# Side-chain swaps in a nanobody designed against lipoprotein Spr

The target is lipoprotein Spr from Bacteroidales.

Target sequence: MFGLVYRIYRKAYRTQVSRSSEQLKAQSRKVSKSNLQEGDLVFFSNHRSSKRVGHVGIYLKDRKFIHASTGRGVIISSLDEPYYRKHWICGGRVR

Starting nanobody, numbered sequentially along the chain: QVQLQESGGGLVQPGGSLRLSCAASGRIPDDDTMSWFRQAPGKEREFVAVAARIRDFEFYADSVQGRFTVSRDDAKNTVYLQMNSLKPEDTAVYYCAIQKWVDRSRSKWYWGQGTQVTVSA

Here is the predicted structure of the unmutated complex.
């Protein structure tokens, strides 16, 4: 993780947030998938049954989010993709 | 099907500049992205930069941050990569790619043929 969430929040939203995904989750208010708004965090696990955060992204619109992938750099992905559907933990809103 | 055509590669000295272009054959919807990748001999293809139409976000690999600039001309369906302060380690074939959404849960990647960039003294 290249600190994508930190850089976007600093630049686009002028807000300083933690670079740690676990601390980001702890600092945010839980948001359901249906209530996501632009700028909300989206949290995913590395393992299907785990609730430990392995990935974090920033929600954009239309069930799409931007994040740093391992193999393709910074990309847009969809909450409806099988992987992200299976690995979903929760959304989070930074005040 | 989308066809992508890169141009602008060439031989340049260290510290020099090049501007790459990638023209797409059709209109690119807002939720599709255009990206630049590169592949040096004997290495895996790696991400360089992305131009996302949603909120006009632009992102770069750490190795090129501050030296490369991606931009778009939507009227021409073209994305550009301005490469400044070039280094020998930037030598690679540069590929344009587009991620197109075929439905809410699936996307496909389309790739250009690549354009060679060589940075040599």
């Amino acid at each position: 993780m290249f600190g994508l969430v930190y850089r976007i929040y600093r630049k686009a939203y002028r807000t300083q947030v933690s670079r740690s995904s676990e601390q980001l989750k702890a600092q945010s208010r839980k948001v359901s998938k249906s209530n996501l708004q632009e700028g909300d965090l989206v949290f995913f696990s590395n393992h299907r049954s785990s609730k430990r955060v392995g990935h974090v992204g920033i929600y954009l619109k239309d069930r799409k989010f931007i994040h740093a992938s391992t193999g393709r750099g910074v990309i847009i992905s969809s909450l409806d993709e099988p992987y992200y559907r299976k690995h979903w933990i929760c959304g989070g809103r930074v005040r | 099907q989308v066809q992508l055509q890169e141009s602008g590669g060439g031989l340049v000295q260290p510290g020099g500049s090049l501007r790459l272009s990638c023209a797409a054959s059709g209109r690119i919807p807002d939720d599709d992205t255009m990206s630049w990748f590169r592949q040096a001999p004997g290495k895996e293809r790696e991400f360089v930069a992305v131009a996302a139409r949603i909120r006009d976000f632009e992102f770069y690999a750490d190795s090129v941050q501050g030296r490369f600039t991606v931009s778009r001309d939507d009227a021409k369906n073209t994305v550009y990569l301005q490469m400044n302060s070039l280094k020998p380690e930037d030598t690679a074939v540069y590929y344009c790619a587009i991620q197109k959404w075929v439905d809410r849960s699936r996307s496909k990647w389309y790739w250009g043929q690549g354009t060679q960039v060589t940075v040599s003294a």

Every structure and effect described here is computed rather than measured, with each design judged at its predicted interface.

## 1. Position 104

With R to D at binder position 104, in CDR3, predicted binding moves downward, so the starting nanobody remains the working design. R104 lies against the target's D80 and forms a salt bridge with it, although it also sits near the positive R63. Aspartate keeps only the backbone hydrogen bond to the target's S78. Losing the salt bridge apparently outweighs any relief from repulsion.

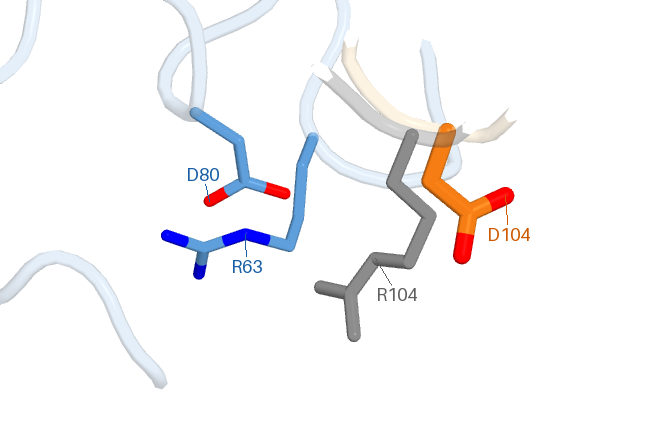
R104D near the target's R63 and D80, with the old side chain in gray, the new one in orange and target residues in blue. The close-ups each come from a single predicted structure, whose polar contacts are dashed; the description keeps to bonds found in a majority of the models.

## 2. Position 105

The binder bearing S to M at position 105, in CDR3, is predicted to perform like the working design, and the swap is not kept. Serine and methionine both rest against the target's D80. The longer, nonpolar chain finds no new partner at this acidic loop.

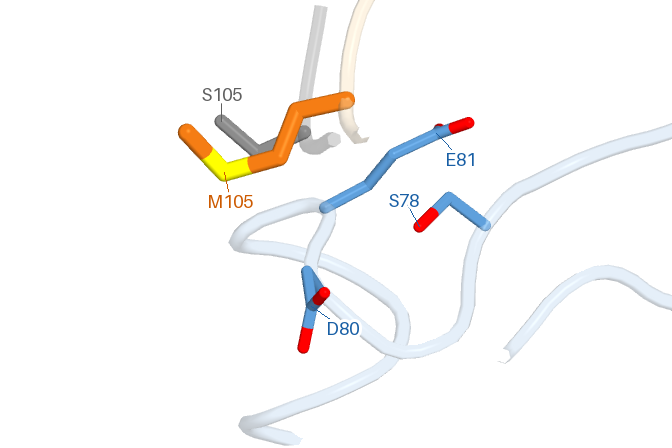
S105M near the target's S78, D80 and E81.

## 3. Positions 54 and 101

Under I to N at position 54 (CDR2) and W to R at position 101 (CDR3), the modelled interface becomes far weaker, and both are discarded. I54 touches the target's L60 and K61, while W101 spreads across its K64, S77, S78 and E81. The variant cannot be placed reliably, so its contacts are unknown. Both swaps trade hydrophobic surface for polar groups, and either could be responsible.

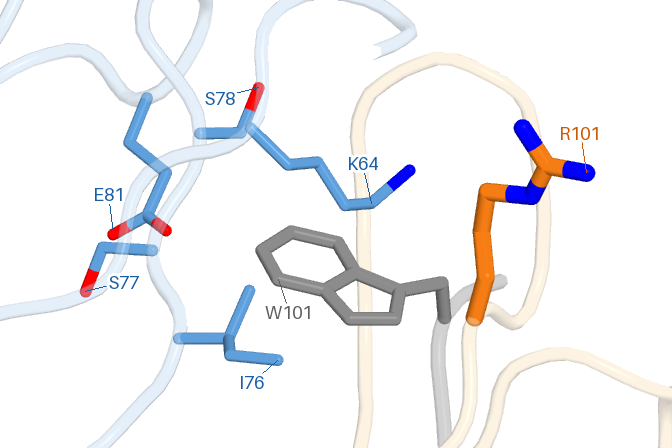
W101R, with the variant laid onto the earlier pose, near the target's K64, I76, S77, S78 and E81.

## 4. Position 33

For T to Y at position 33, in CDR1, the predicted effect on binding is neutral, and threonine stays. The ring keeps threonine's contact with the target's I76 and also reaches L60. Meanwhile, the binder's D31, I54 and R55 lose packing against the target's K64, K61 and E38, respectively, which may cancel the gain.

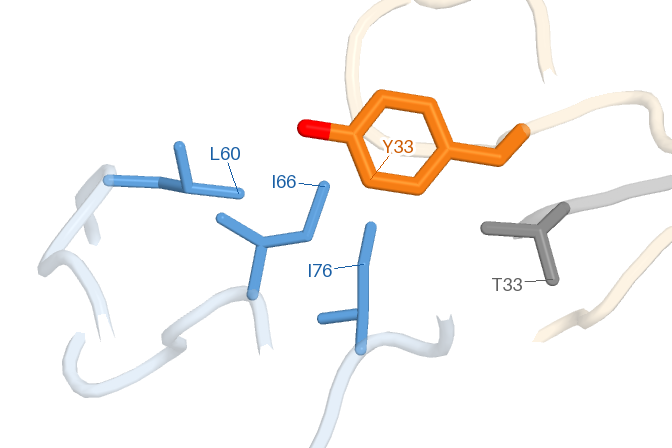
T33Y near the target's L60, I66 and I76.

## 5. Position 54

The binder with I to V at position 54 matches the working design in predicted binding, and the swap is set aside. Valine, shorter by a carbon, holds on to the target's L60 but lets go of K61. The K61 contact therefore seems to contribute little.

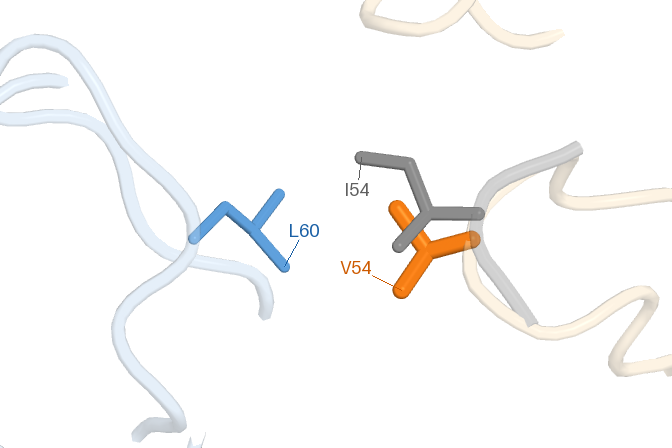
I54V near the target's L60, with the old binder laid onto the new pose.

## 6. Positions 99 and 104

Once Q to Y at position 99 and R to S at position 104 are in place in CDR3, the binder is expected to bind more loosely, and neither is retained. Q99 hydrogen-bonds to the backbone of the target's I76, and R104 pairs with its D80. No dependable arrangement emerges for the variant. Serine cannot form that salt bridge, echoing step 1, but the bulky tyrosine may also interfere.

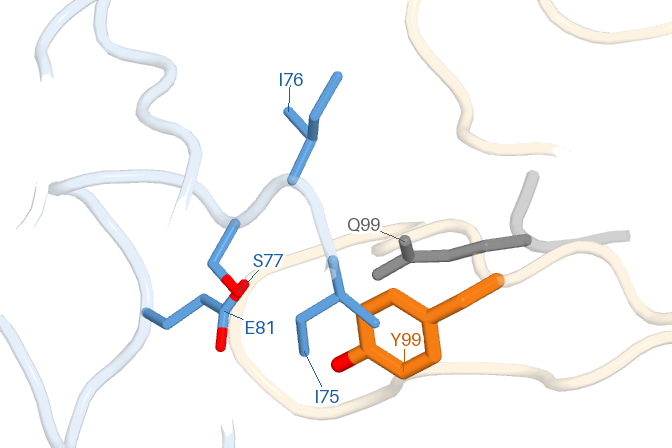
Q99Y near the target's I75, I76, S77 and E81.

## 7. Positions 57 and 99

With F to L at position 57 (CDR2) and Q to R at position 99, predicted binding moves upward, and this variant becomes the working design. Arginine preserves the hydrogen bond to the target's I76 backbone, adds one to S77 and forms a salt bridge with E81. Leucine gives up phenylalanine's contact with the target's L60 and only grazes A12, while the binder's D31 loses packing against the target's K64. The new polar contacts offer a plausible explanation, although the swaps are not tested separately.

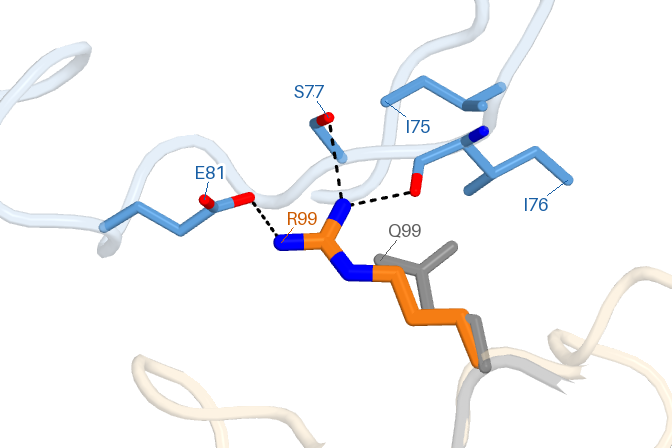
Q99R near the target's I75, I76, S77 and E81.

## 8. Position 54

The binder bearing I to V at position 54, now in the updated background, is predicted to perform like the working design, so isoleucine stays. Both side chains touch the target's L60, although the binder's F59 slips away from the target's I66. As in step 5, either branched hydrophobic residue appears adequate.

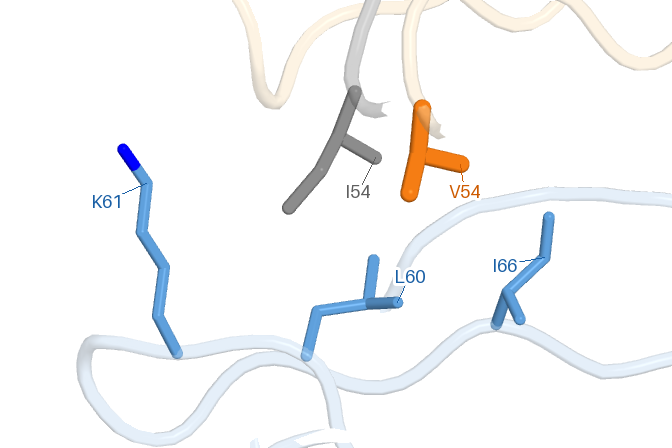
I54V near the target's L60, K61 and I66.

## 9. Positions 101 and 109

Under W to L at position 101 and W to D at position 109, both in CDR3, the predicted interface becomes far weaker, and the pair is dropped. W101 covers the target's K64, S77, S78 and E81, and W109 lies against its R72 and I75. Without these rings, the model finds no trustworthy placement. They probably help seat CDR3 along the target's strand, though their separate contributions are unresolved.

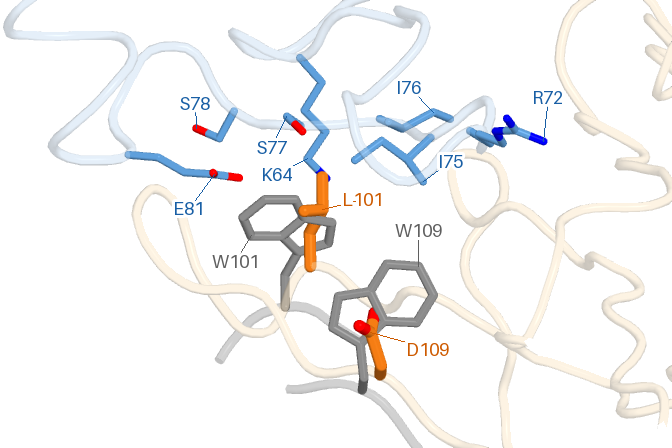
W101L and W109D near the target's K64, R72, I75, I76, S77, S78 and E81.

## 10. Positions 104 and 105

For R to G at position 104 with S to M at position 105, the computed effect is unfavorable, and the working design stands. Glycine keeps the backbone hydrogen bond to the target's S78 but loses arginine's packing and salt bridge with D80, which methionine still touches. A new salt bridge from the binder's D30 to the target's K61 does not compensate. Since methionine alone is neutral in step 2, albeit in an earlier background, losing arginine is the likelier cause.

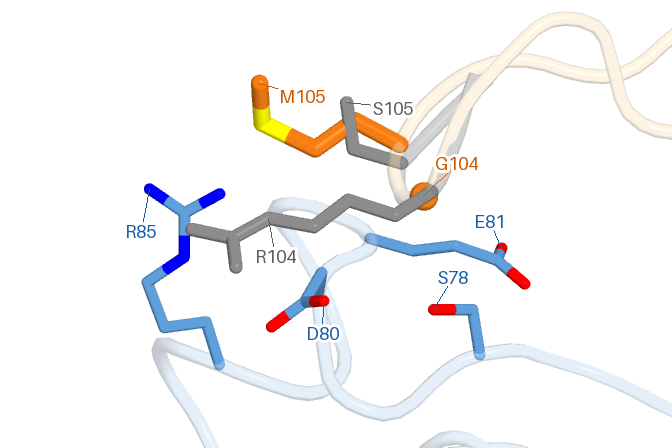
R104G and S105M near the target's S78, D80, E81 and R85.

## 11. Positions 59 and 105

The binder with F to R at position 59 (CDR2) and S to G at position 105 underperforms the working design in the prediction, and both are left behind. F59 sits among the target's hydrophobic L4, I8, I66 and V74, of which arginine retains L4 and V74. Glycine merely skims the target's S78, D80, E81 and P82, where serine rests against D80. A charge probably suits the hydrophobic patch poorly, but glycine may also loosen CDR3.

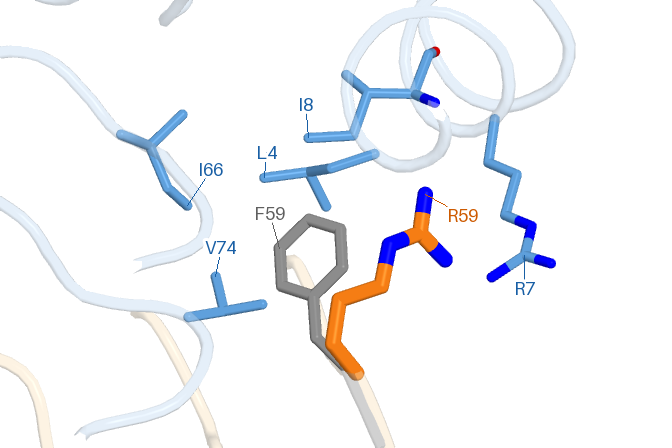
F59R near the target's L4, R7, I8, I66 and V74.

## 12. Positions 55 and 101

Once R to W at position 55 (CDR2) and W to F at position 101 are in place, the binder is expected to bind more tightly, and both enter the working design. R55 touches the target's Y13 and forms a salt bridge with E38. Tryptophan gives up that charge pair but nestles among I8, A12, Y13, E38, I58 and L60, and its backbone hydrogen-bonds to K11. F101 keeps the target's K64 and S77, exchanging S78 and E81 for I76.

Elsewhere, the binder's F47 reaches the target's M1, L57 reaches L4, and the D56 backbone bonds to K11. The binder's F59 loses the target's I8 and I66, and R99 loses its bond to I76. Filling the largely hydrophobic space between the target's helix and strands may drive the gain, but neither swap is isolated.

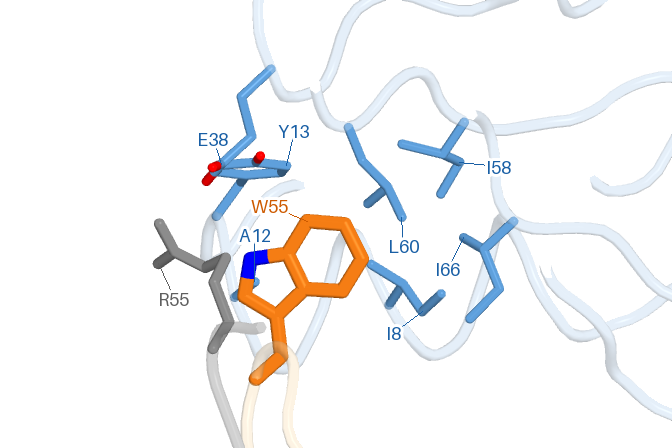
R55W near the target's I8, A12, Y13, E38, I58, L60 and I66.

## 13. Position 32

With D to A at position 32, in CDR1, predicted binding moves upward, and alanine joins the working design. Both residues only brush the target's I76, so direct contacts do not explain the result. The binder's neighboring T33 gains contact with the target's I75, suggesting that the small, uncharged residue lets the loop settle closer.

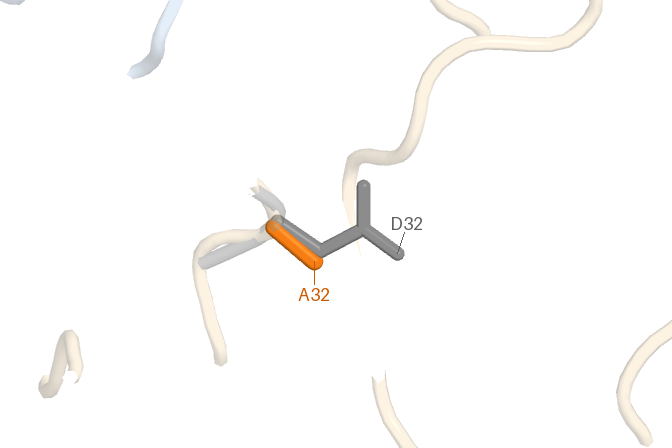
D32A, with no target residue close enough to be drawn.

## 14. Positions 31 and 52

The binder bearing D to Y at position 31 (CDR1) and A to L at position 52 (CDR2) is predicted to perform like the working design, and neither is kept. Tyrosine replaces a salt bridge to the target's K64 with packing against L60, K61, K64 and I76 and a hydrogen bond to the target's D62. Leucine reaches the target's I66 and V74, where alanine has no steady contact.

Losses may offset these and other gains. The binder's T33 gives up its hydrogen bond to the target's V74 backbone and its contact with I75, and W55 parts from the target's E38.

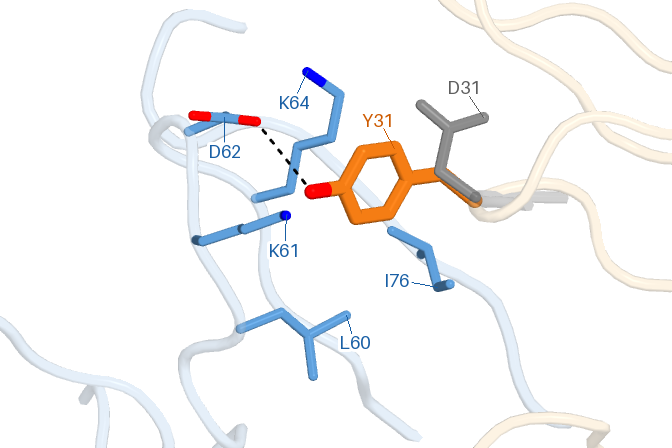
D31Y near the target's L60, K61, D62, K64 and I76.

## 15. Positions 33 and 101

Under T to S at position 33 and F to W at position 101, the modelled interface becomes weaker, and both are rejected. Serine keeps the target's I76 but loses threonine's contact with I75 and hydrogen bond to V74. Tryptophan exchanges the target's I76 for E81. The pose shifts, creating some contacts but separating the binder's D31, V50 and I54 from the target's K64, V74 and L60, respectively. Either the missing methyl group or the larger ring could cause this shift.

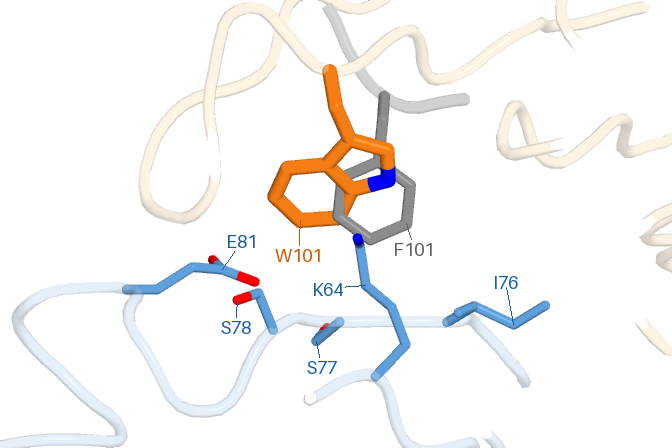
F101W near the target's K64, I76, S77, S78 and E81.

## 16. Position 50

For V to L at position 50, in CDR2, the predicted effect is unfavorable, so valine stays. Both residues touch the target's V74, but with leucine the binder's T33 loses its hydrogen bond to that residue's backbone. The longer side chain may hold the surfaces apart without offering a new contact in return.

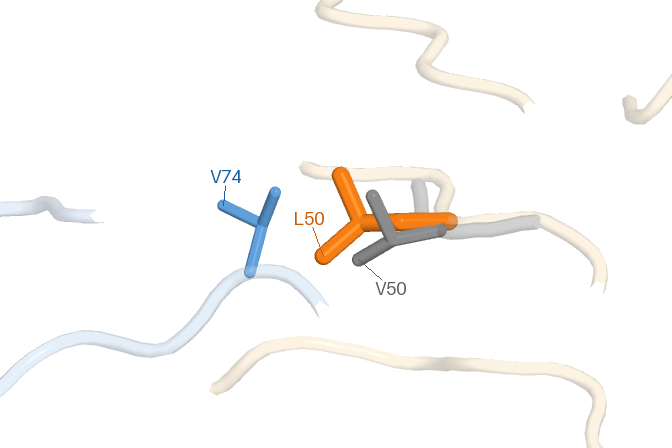
V50L near the target's V74.

## 17. Positions 31 and 59

The binder with D to Y at position 31 and F to W at position 59 matches the working design in predicted binding, and the pair is set aside. Tyrosine again trades the salt bridge for packing against the target's L60, K61, K64 and I76. Tryptophan keeps the target's L4, R7 and V74 and exchanges F2 for G3. The binder's R99 regains its bond to the target's I76, but T33 and W55 suffer the same losses as in step 14, perhaps evening the balance.

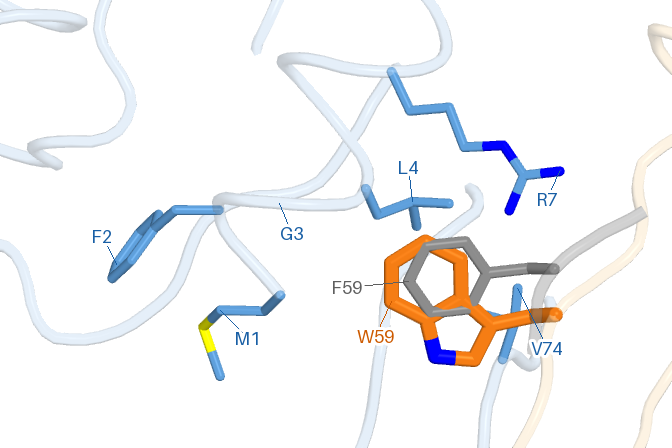
F59W near the target's M1, F2, G3, L4, R7 and V74.

## 18. Positions 52 and 59

Once A to L at position 52 and F to W at position 59 are in place, the binder is expected to bind as before, and the working design is unchanged. Leucine adds contacts with the target's I66 and V74, and tryptophan again exchanges F2 for G3. The binder's R99 recovers the same bond, while T33 and W55 show the same losses. Added bulk here seems to redistribute contacts without improving the fit.

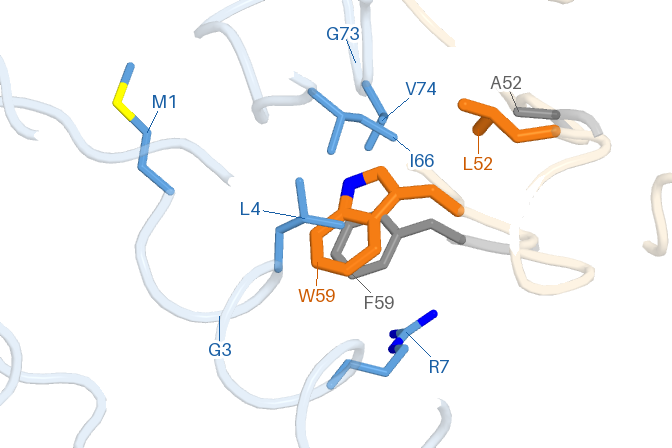
F59W and A52L near the target's M1, G3, L4, R7, I66, G73 and V74.

## The resulting design

The best design is the one reached in step 13, carrying D to A at position 32, R to W at 55, F to L at 57, Q to R at 99 and W to F at 101. It is predicted to bind far better than the starting nanobody, with moderate confidence in the modelled interface.

Final sequence: QVQLQESGGGLVQPGGSLRLSCAASGRIPDDATMSWFRQAPGKEREFVAVAARIWDLEFYADSVQGRFTVSRDDAKNTVYLQMNSLKPEDTAVYYCAIRKFVDRSRSKWYWGQGTQVTVSA

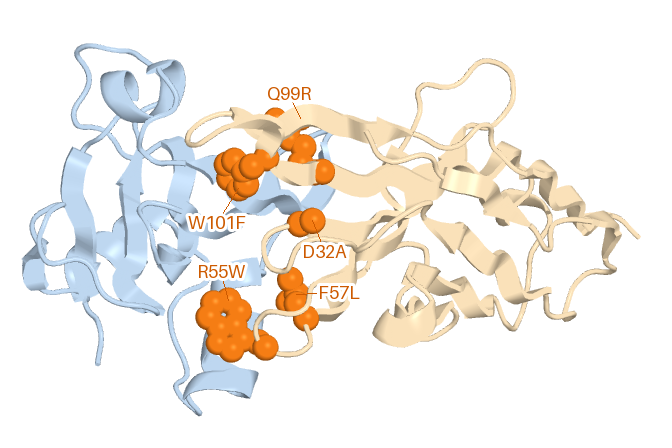
The whole final complex, with the target in pale blue, the binder in pale orange and side chains that differ from the start as orange spheres.

## What the target wants from a binder

The predictions favor hydrophobic coverage of the target's N-terminal helix and adjacent strands. The binder's W55 fills the space around the target's I8, A12, L60 and I66, and F59 covers F2, L4, R7 and V74. Between them, the binder's L57 meets the helix, while position 54 accepts isoleucine or valine against the target's L60.

Along the target's strand from R72 to S78, the favored designs have aromatic rings at binder positions 101 and 109, with F37 and F47 contributing from the framework. Compact residues suit the close approach: alanine at 32, threonine at 33 to bond with the target's V74 backbone, and valine at 50.

Arginine is favored at 104 and accompanies a gain at 99. However, their salt bridges to the target's D80 and E81 are absent from the final model, so their roles there are uncertain.

The predictions argue against aspartate at 104 and leucine at 50. On evidence from paired swaps only, they also discourage removing the rings at 101 and 109 or placing a charge at 59. Larger side chains at 31, 33, 52, 59 and 105 bring no predicted benefit in the variants tried, and the contacts they add often come with losses elsewhere.